# Side-chain swaps in a nanobody against a GNAT family N-acetyltransferase

The site considered here, on a GNAT family N-acetyltransferase from Bacillaceae, poses a problem of mixed chemistry. Its strands expose largely nonpolar side chains, while the adjoining loops present amide, phenol and charged groups. A binder has to cover the nonpolar surface while compensating any polar groups that it takes away from water.

Target sequence: MLFQIVNLFPIIAEIDGKPASISGMALFKRPPYPENPQGLEAYILNMYTLPEYRGKGLAGKLLECCIEESKQSGVKRIWLHATEAGEPLYAKMGFIKKNNEMEKFLQEGSKESTPSIQ

Starting design, a 118-residue nanobody (VHH): QVQLVESGGGLVQAGGSLRLSCVVSGSISNIIFGGWYRQAPGKQRELVAAILGGGFTFYVDSVKGRFTISKDNAKKTVYLQMNSLKPEDTADYFCNLDADPNGANNVWGQGTQVTVSS

In silico complex, binder last:
Amino acid sequence: MLFQIVNLFPIIAEIDGKPASISGMALFKRPPYPENPQGLEAYILNMYTLPEYRGKGLAGKLLECCIEESKQSGVKRIWLHATEAGEPLYAKMGFIKKNNEMEKFLQEGSKESTPSIQ
Amino acid sequence: QVQLVESGGGLVQAGGSLRLSCVVSGSISNIIFGGWYRQAPGKQRELVAAILGGGFTFYVDSVKGRFTISKDNAKKTVYLQMNSLKPEDTADYFCNLDADPNGANNVWGQGTQVTVSS
């Protein structure tokens, strides 16, 4: 396995001491490489702004909290899977879309069949 | 056309336990947020616990260690297990779900009353 989860915890953006936007953050370790010799990375997932706080830029503030937590944890690379709707926010915050990644979903008993060309 | 129905509220002595259920009726996929809120008389409705699409959970400080949020995807149900109940937990409890990270599919239940006697 190339990645092992080191820690998994919430990141919360608050207004007036009340939770307003919530995300998960996974810290994990991968094989080292020159730009990240300790191999520590953060994955940001499940970003959600509570309904009563929509339209106030809280998704951006939450992402700032995630970035600051990552810095304090010694992380060198932060990444996420963006929806098309979220891409402008992430780009504005300095995330760069990478298009050289490839993925394969492993499914139980489903992919050894030859496709029909009918 | 998604509807939420809460159940499991009632009157309980301090120190007791209750389990709230929130059953989803209708077609809903990819729940990315499930939350339990509460509203005490004369107070604003507040988030108590949340579960994100990846199974990640969040609790406000006043209930940490006492309440547990969970979900059962097969039963389309979100639960709140409430242990060591206190009179200050007395409130109407509401389930809230969303299937869209931008809030487009946010749905509320009608609530279930929890009363904790001293």

Residues are numbered sequentially along each chain, not by an antibody scheme. All structures and changes in binding described here are computed predictions, not measurements.

In the starting model, the binder's CDR2 loop lies against the target's strands, CDR1 and CDR3 meet around target Tyr48, and the framework reaches target Lys18 and Pro19. Every swap is made in the binder and applied to the running best, which at first is the starting design.

## Trial 1. Phe56Tyr

For this binder, Phe56Tyr is predicted to hinder binding. Phe56, in CDR2, rests against target Leu8, Phe9, Pro10 and Gly24, and the tyrosine variant has no reliable placement on the target. The added hydroxyl may bring unwelcome length or polarity to this nonpolar patch. The starting design stays.

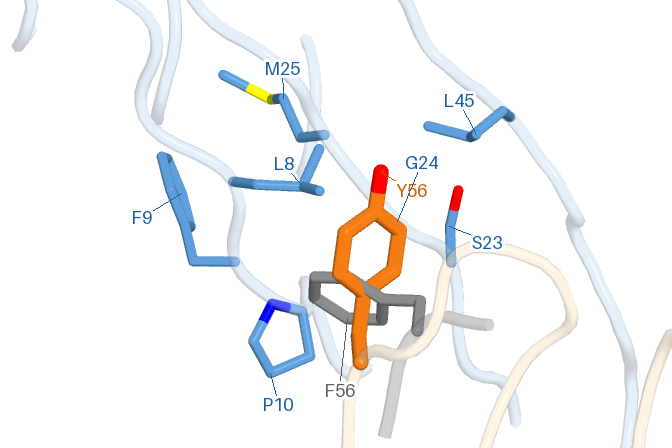
Phe56Tyr near target Leu8, Phe9, Pro10 and Gly24, with the old side chain in gray, the new one in orange and target residues in blue. Throughout, dashed lines are the polar contacts of just the one model drawn; the text goes by what most predictions agree on, which may be fewer bonds.

## Trial 2. Phe33Leu/Phe58Pro

Judged against the running best, Phe33Leu/Phe58Pro confers greatly diminished predicted binding. Phe33 in CDR1 lies against target Tyr48 and Leu50, while Phe58 in CDR2 covers target Ile12, Pro19 and Ile22. Without these rings, no dependable complex emerges. Proline could also distort the backbone, but the effects cannot be separated here, and both swaps are dropped.

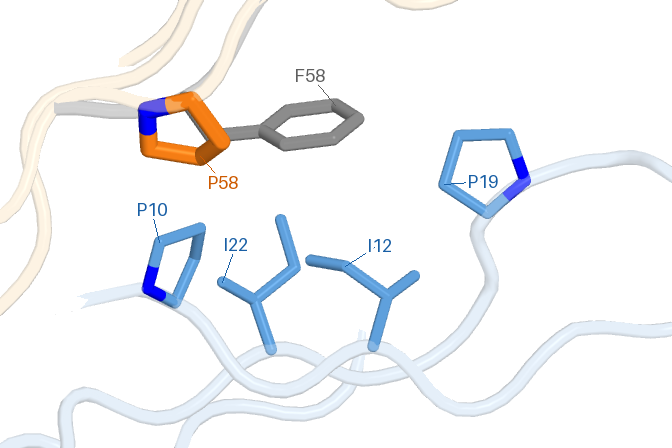
Phe58Pro, with the variant overlaid on the earlier pose, beside target Pro10, Ile12, Pro19 and Ile22.

## Trial 3. Phe58Ile/Gly103Ala

Applied to the running best, Phe58Ile/Gly103Ala is roughly binding-neutral in the model. Ile58 still contacts target Ile12, Pro19 and Ile22, suggesting that a sizeable aliphatic group can stand in for the ring. In CDR3, Ala103 loses the glycine's faint contact with target Arg54. The hydrogen bond to that arginine passes from the backbone of binder Asn102 to Asn106, and binder Tyr37 gains packing and a hydrogen bond with target Glu52. Neither swap is kept.

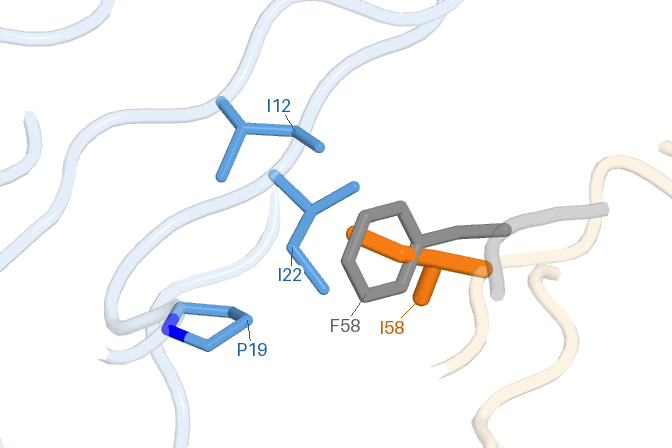
Phe58Ile beside target Ile12, Pro19 and Ile22.

## Trial 4. Asn30Ser/Ile32Tyr

Between Asn30Ser/Ile32Tyr and the running best, the predicted advantage goes to the variant. CDR1 position 30 makes no lasting contact before or after. Ile32 touches only target Tyr48, whereas Tyr32 lies against target Asn46 as well and hydrogen-bonds to the backbone of target Met47. A ring tipped with a hydroxyl appears to suit this partly polar loop, although the trial does not isolate it. Both swaps enter the running best.

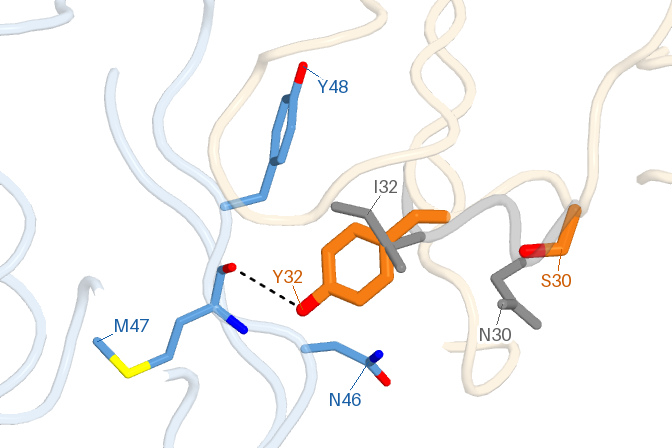
Asn30Ser/Ile32Tyr with target Asn46, Met47 and Tyr48.

## Trial 5. Phe58Leu/Asp98Leu

The computed verdict on Phe58Leu/Asp98Leu is that it strongly destabilizes binding. Phe58 covers the nonpolar strand surface, and Asp98 in CDR3 both touches and hydrogen-bonds to target Tyr48. The variant cannot be placed with confidence. Leucine keeps position 58 nonpolar but cannot form the aspartate's hydrogen bond, so Asp98Leu is the likelier cause, though an unproven one. Neither swap is retained.

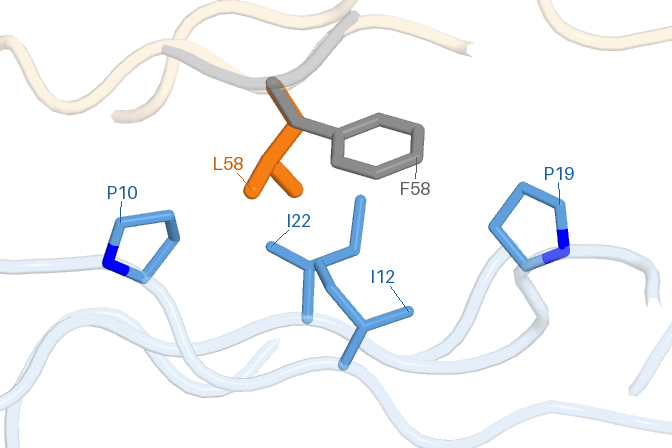
Phe58Leu, with the variant overlaid on the earlier pose, beside target Pro10, Ile12, Pro19 and Ile22.

## Trial 6. Asp100Asn/Gly103Pro

With Asp100Asn/Gly103Pro, predicted affinity is sharply diminished versus the running best. Both original CDR3 residues only graze target Tyr48, with Gly103 also brushing target Arg54, yet the variant has no credible bound arrangement. Such light contacts do not explain the loss. Altered loop shape or the removal of a charge might, and the pair is discarded.

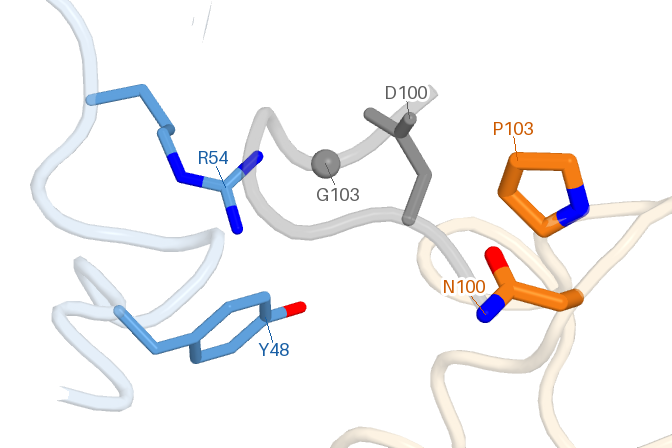
Asp100Asn/Gly103Pro, with the variant overlaid on the earlier pose, near target Tyr48 and Arg54.

## Trial 7. Phe33Leu

For this binder, Phe33Leu alone is predicted to hinder binding severely. Phenylalanine sits against target Tyr48 and Leu50, whereas the leucine variant finds no well-defined position. Since leucine is also nonpolar, the size and flat face of the ring probably matter beyond simple hydrophobicity. Phe33 stays.

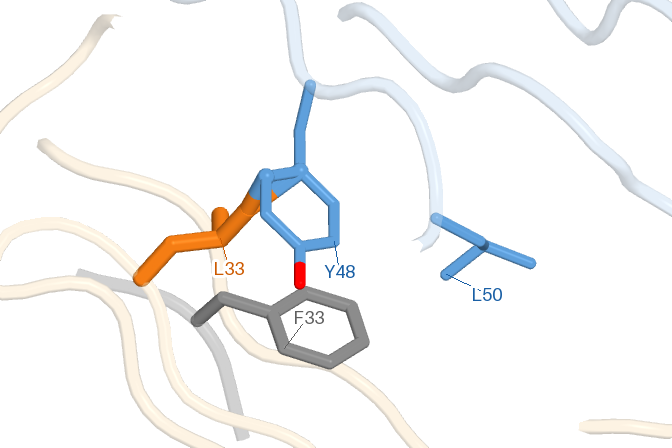
Phe33Leu beside target Tyr48 and Leu50.

## Trial 8. Leu52Glu

Judged against the running best, Leu52Glu confers much weaker modelled binding. Leu52 in CDR2 fits against target Ile22, Ser23 and Asn46, and glutamate there leaves no trustworthy complex. A carboxylate would presumably have to shed water with no positive partner among these neighbors. Leu52 is retained.

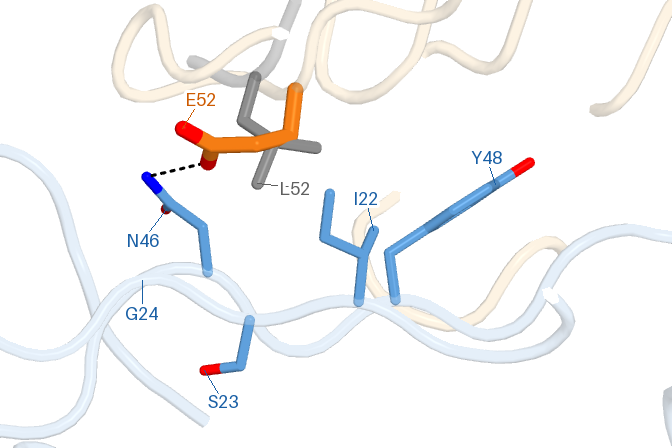
Leu52Glu among target Ile22, Ser23, Gly24, Asn46 and Tyr48.

## Trial 9. Gly54Ala

Applied to the running best, Gly54Ala is predicted to favor binding. This CDR2 position keeps its backbone hydrogen bond to target Asn46, and the backbone of binder Gly53 now bonds to the same residue. Alanine is less flexible than glycine and may steady the turn in a shape that presents its backbone to the asparagine. Ala54 is carried forward.

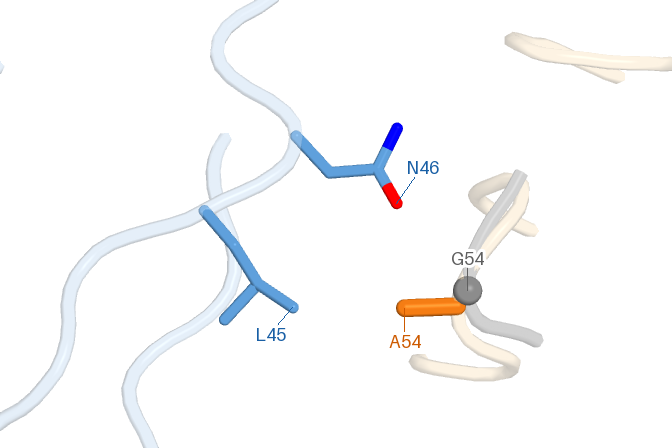
Gly54Ala beside target Leu45 and Asn46.

## Trial 10. Tyr32Ile/Asn96Ile

Between Tyr32Ile/Asn96Ile and the running best, a large predicted advantage lies with the running best. Tyr32 contacts target Asn46 and Tyr48 and hydrogen-bonds with target Asn46 and Met47, while Ile32 holds no stable contact. In CDR3, Ile96 turns a marginal contact with target Pro51 into packing, but binder Asn106 loses its hydrogen bond to target Tyr48. The new nonpolar contact seems a poor exchange for this network, and both swaps are rejected.

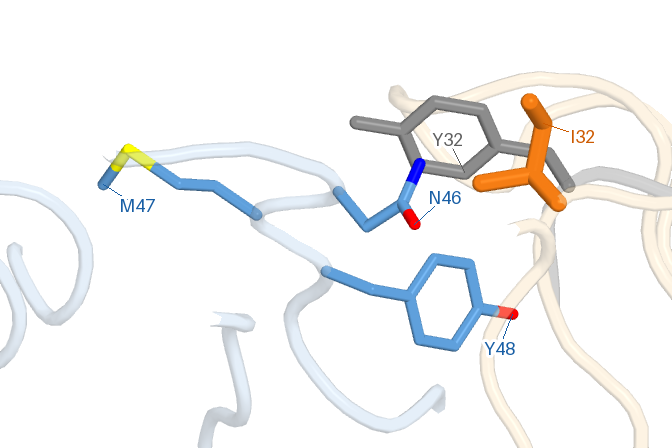
Tyr32Ile beside target Asn46, Met47 and Tyr48.

## Trial 11. Asp98Asn/Asp100Tyr

Asp98Asn/Asp100Tyr is computed to be strongly destabilizing for binding. In the running best, Asp98 engages target Tyr48 and forms a salt bridge with target Arg54, while Asp100 skims the same tyrosine. The variant sits differently: Asn98 touches target Leu45 and hydrogen-bonds to target Asn46, and Tyr100 meets target Tyr43 and His81 and hydrogen-bonds to target Glu101. Losing the salt bridge may encourage this shift, but either swap could contribute. Neither is kept.

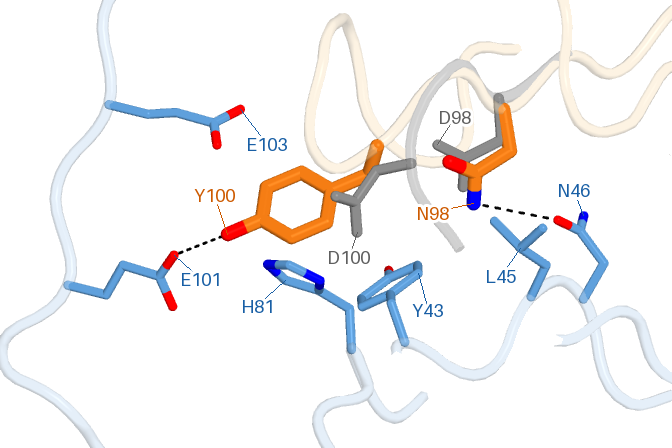
Asp98Asn/Asp100Tyr, with the old binder overlaid on the new pose, near target Tyr43, Leu45, Asn46, His81 and Glu101.

## Trial 12. Phe33His

With Phe33His, expected affinity falls far below that of the running best. In place of the phenylalanine's packing against target Tyr48 and Leu50, the model offers no convincing interface. Histidine is flat and aromatic but smaller and more polar, which suggests that a ring alone is insufficient. Phe33 remains.

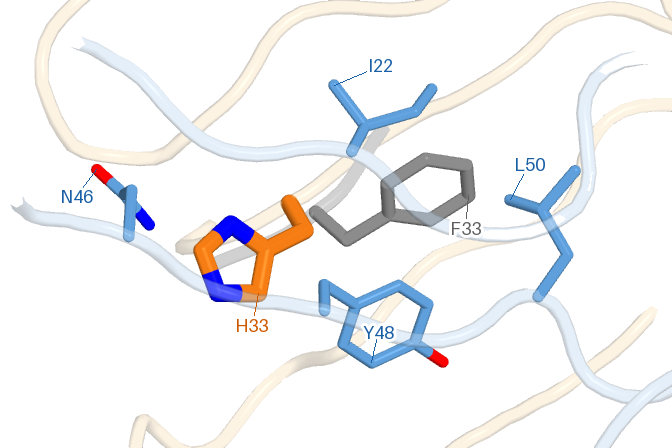
Phe33His, with the variant overlaid on the earlier pose, near target Ile22, Asn46, Tyr48 and Leu50.

## Trial 13. Tyr32Asn

For this binder, Tyr32Asn greatly hinders predicted binding. Asn32 hydrogen-bonds to target Asn46 but gives up the ring's packing and the bond to the backbone of target Met47. Elsewhere, binder Asn102 gains contact with target Thr83, and binder Phe56 loses target Met25. A short polar side chain apparently cannot replace the reach and surface of Tyr32, which is kept.

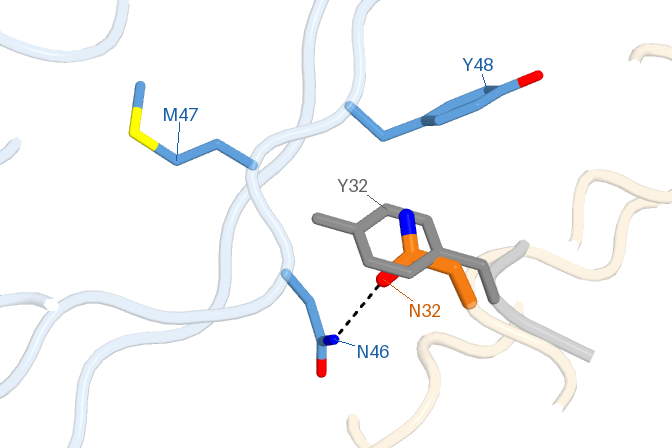
Tyr32Asn beside target Asn46, Met47 and Tyr48.

## Trial 14. Phe56Val

Judged against the running best, Phe56Val confers improved predicted binding. Valine keeps the contacts with target Leu8, Phe9 and Gly24, releases Met25 and Leu45, and picks up Pro10. Binder framework residue Leu47 also gains contact with target Leu50. Taken with the tyrosine result, this suggests that a compact nonpolar group lets CDR2 settle more comfortably on the strands. Val56 joins the running best.

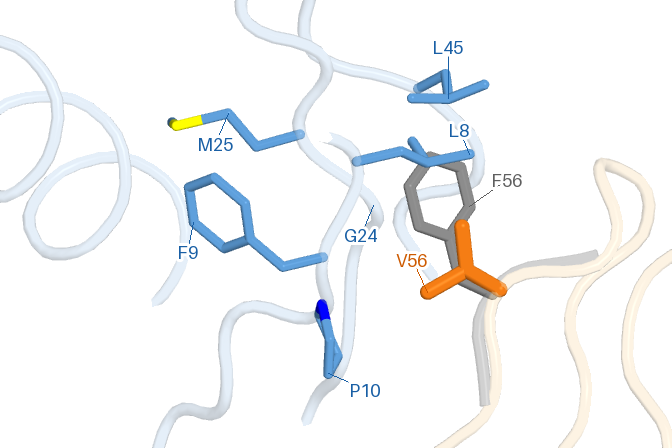
Phe56Val among target Leu8, Phe9, Pro10, Gly24, Met25 and Leu45.

## Trial 15. Asp98Val

Applied to the running best, Asp98Val strongly disfavors binding in the model. Valine can supply neither the hydrogen bond to target Tyr48 nor the salt bridge to target Arg54, and the variant lacks a reliable binding geometry. This single swap shows that position 98 matters in itself, probably through those polar interactions. Asp98 stays.

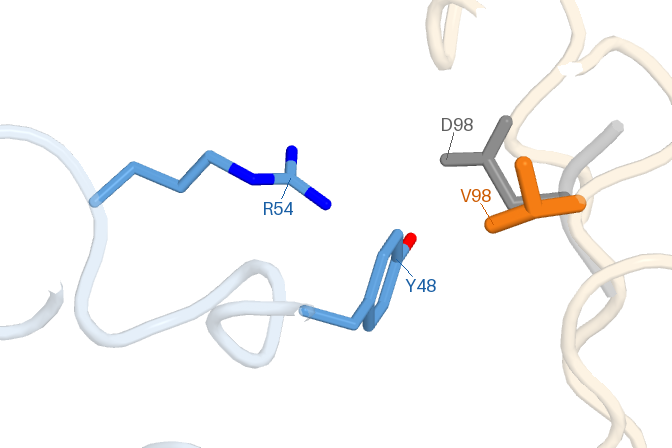
Asp98Val, with the variant overlaid on the earlier pose, beside target Tyr48 and Arg54.

## Trial 16. Phe33Tyr/Asp98Val

Set against Phe33Tyr/Asp98Val, the running best holds a wide advantage in predicted binding. Both original residues contact target Tyr48, and the variant yields no well-supported complex. Because Asp98Val is already very damaging alone, the result says little about whether position 33 accepts a hydroxyl. Both swaps are set aside.

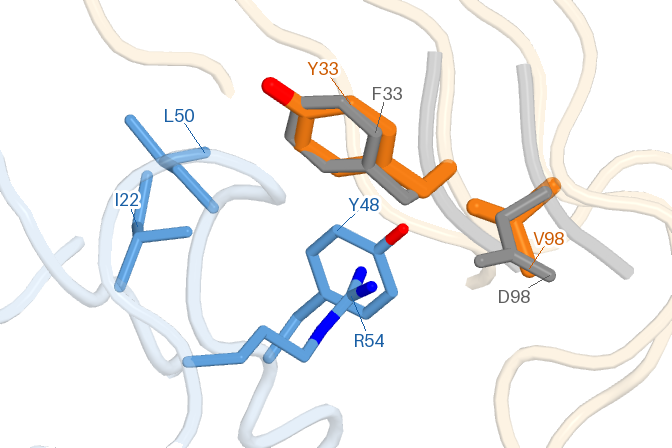
Phe33Tyr/Asp98Val, with the variant overlaid on the earlier pose, near target Ile22, Tyr48, Leu50 and Arg54.

## Trial 17. Phe58Ala

The computed verdict on Phe58Ala is that it destabilizes binding. Phenylalanine spans target Pro10, Ile12, Pro19 and Ile22, of which alanine reaches only Pro10. Binder Val60 gains contact with target Pro19, but this does not appear to make up for the lost nonpolar cover. Phe58 is retained.

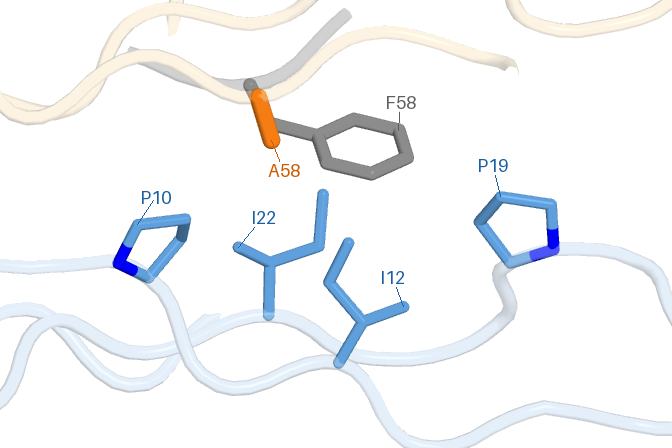
Phe58Ala beside target Pro10, Ile12, Pro19 and Ile22.

## Trial 18. Phe33Val

With Phe33Val, predicted affinity is greatly diminished versus the running best. Val33 still touches target Tyr48 but no longer reaches target Leu50. Binder Tyr37 now engages both, and binder Ala50 meets target Tyr48. However, binder Tyr32 loses its hold on target Met47 and Tyr48, and binder Leu52 parts from target Asn46. Phe33 therefore seems to support its neighbors' contacts as well as its own, and it is kept.

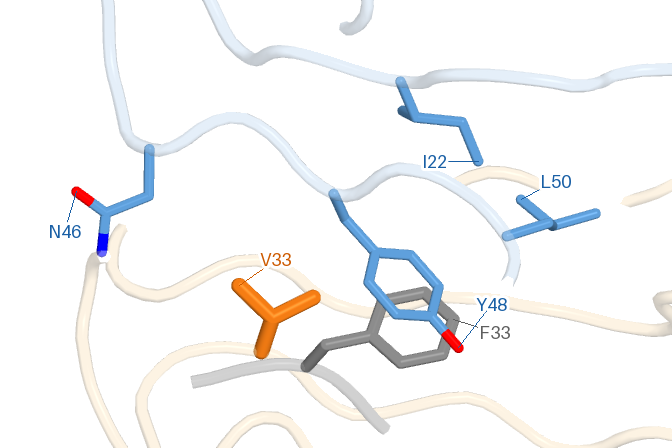
Phe33Val near target Ile22, Asn46, Tyr48 and Leu50.

## Trial 19. Pro101Trp/Asn106Phe

For this binder, Pro101Trp/Asn106Phe is predicted to hinder binding. In CDR3, Pro101 lightly touches target Met47, Tyr48 and Thr83, and Trp101 settles against that threonine. Asn106 hydrogen-bonds to target Tyr48 and contacts target Pro51, whereas Phe106 makes no persistent contact. The loss at position 106 plausibly outweighs the new packing, though neither swap is tested alone. Neither is adopted.

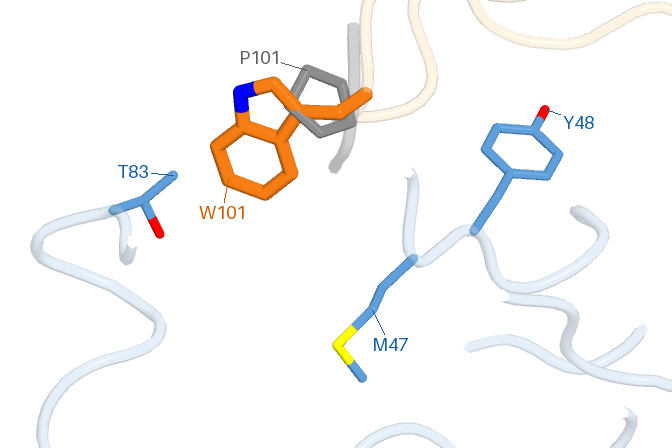
Pro101Trp near target Met47, Tyr48 and Thr83.

## The final design and what the target favors

The best design overall comes from trial 14 and carries Asn30Ser/Ile32Tyr/Gly54Ala/Phe56Val. Its predicted binding is far better than that of the starting design, and its interface is modelled with moderate confidence.

Final sequence: QVQLVESGGGLVQAGGSLRLSCVVSGSISSIYFGGWYRQAPGKQRELVAAILGAGVTFYVDSVKGRFTISKDNAKKTVYLQMNSLKPEDTADYFCNLDADPNGANNVWGQGTQVTVSS

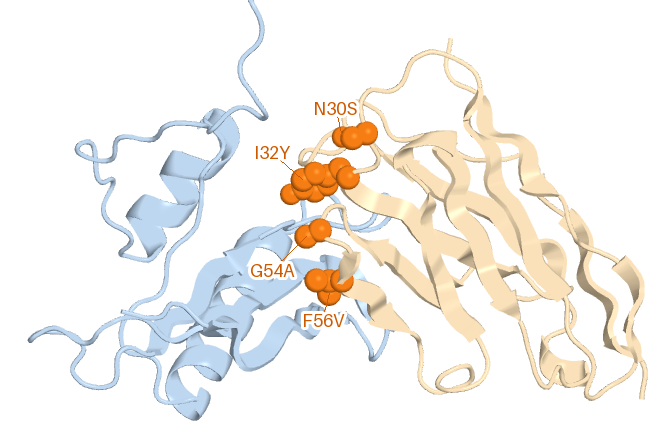
The whole final complex, with the target in pale blue, the binder in pale orange and the side chains that differ from the start as orange spheres.

On the target's loops, the predictions favor surrounding Tyr48 with both aromatic packing and polar partners. Binder position 32 does best with tyrosine, which also reaches the backbone of target Met47, and position 33 with phenylalanine, which extends to target Leu50. Position 98 favors an aspartate that links target Tyr48 and Arg54. Binder Asn106 appears worth keeping, although the evidence comes from paired swaps.

Along the strands, the predictions favor nonpolar binder side chains of matched size: leucine at 52, compact valine at 56 and a bulky group at 58, where phenylalanine serves and isoleucine may too. Alanine is preferred over glycine at 54, where the backbone meets target Asn46.

The predictions argue against smaller side chains at binder positions 32 and 33, glutamate at 52, tyrosine at 56, alanine at 58 and loss of the carboxylate at 98. Less certainly, they also discourage adding proline or bulky aromatic residues to CDR3, changes seen only in pairs.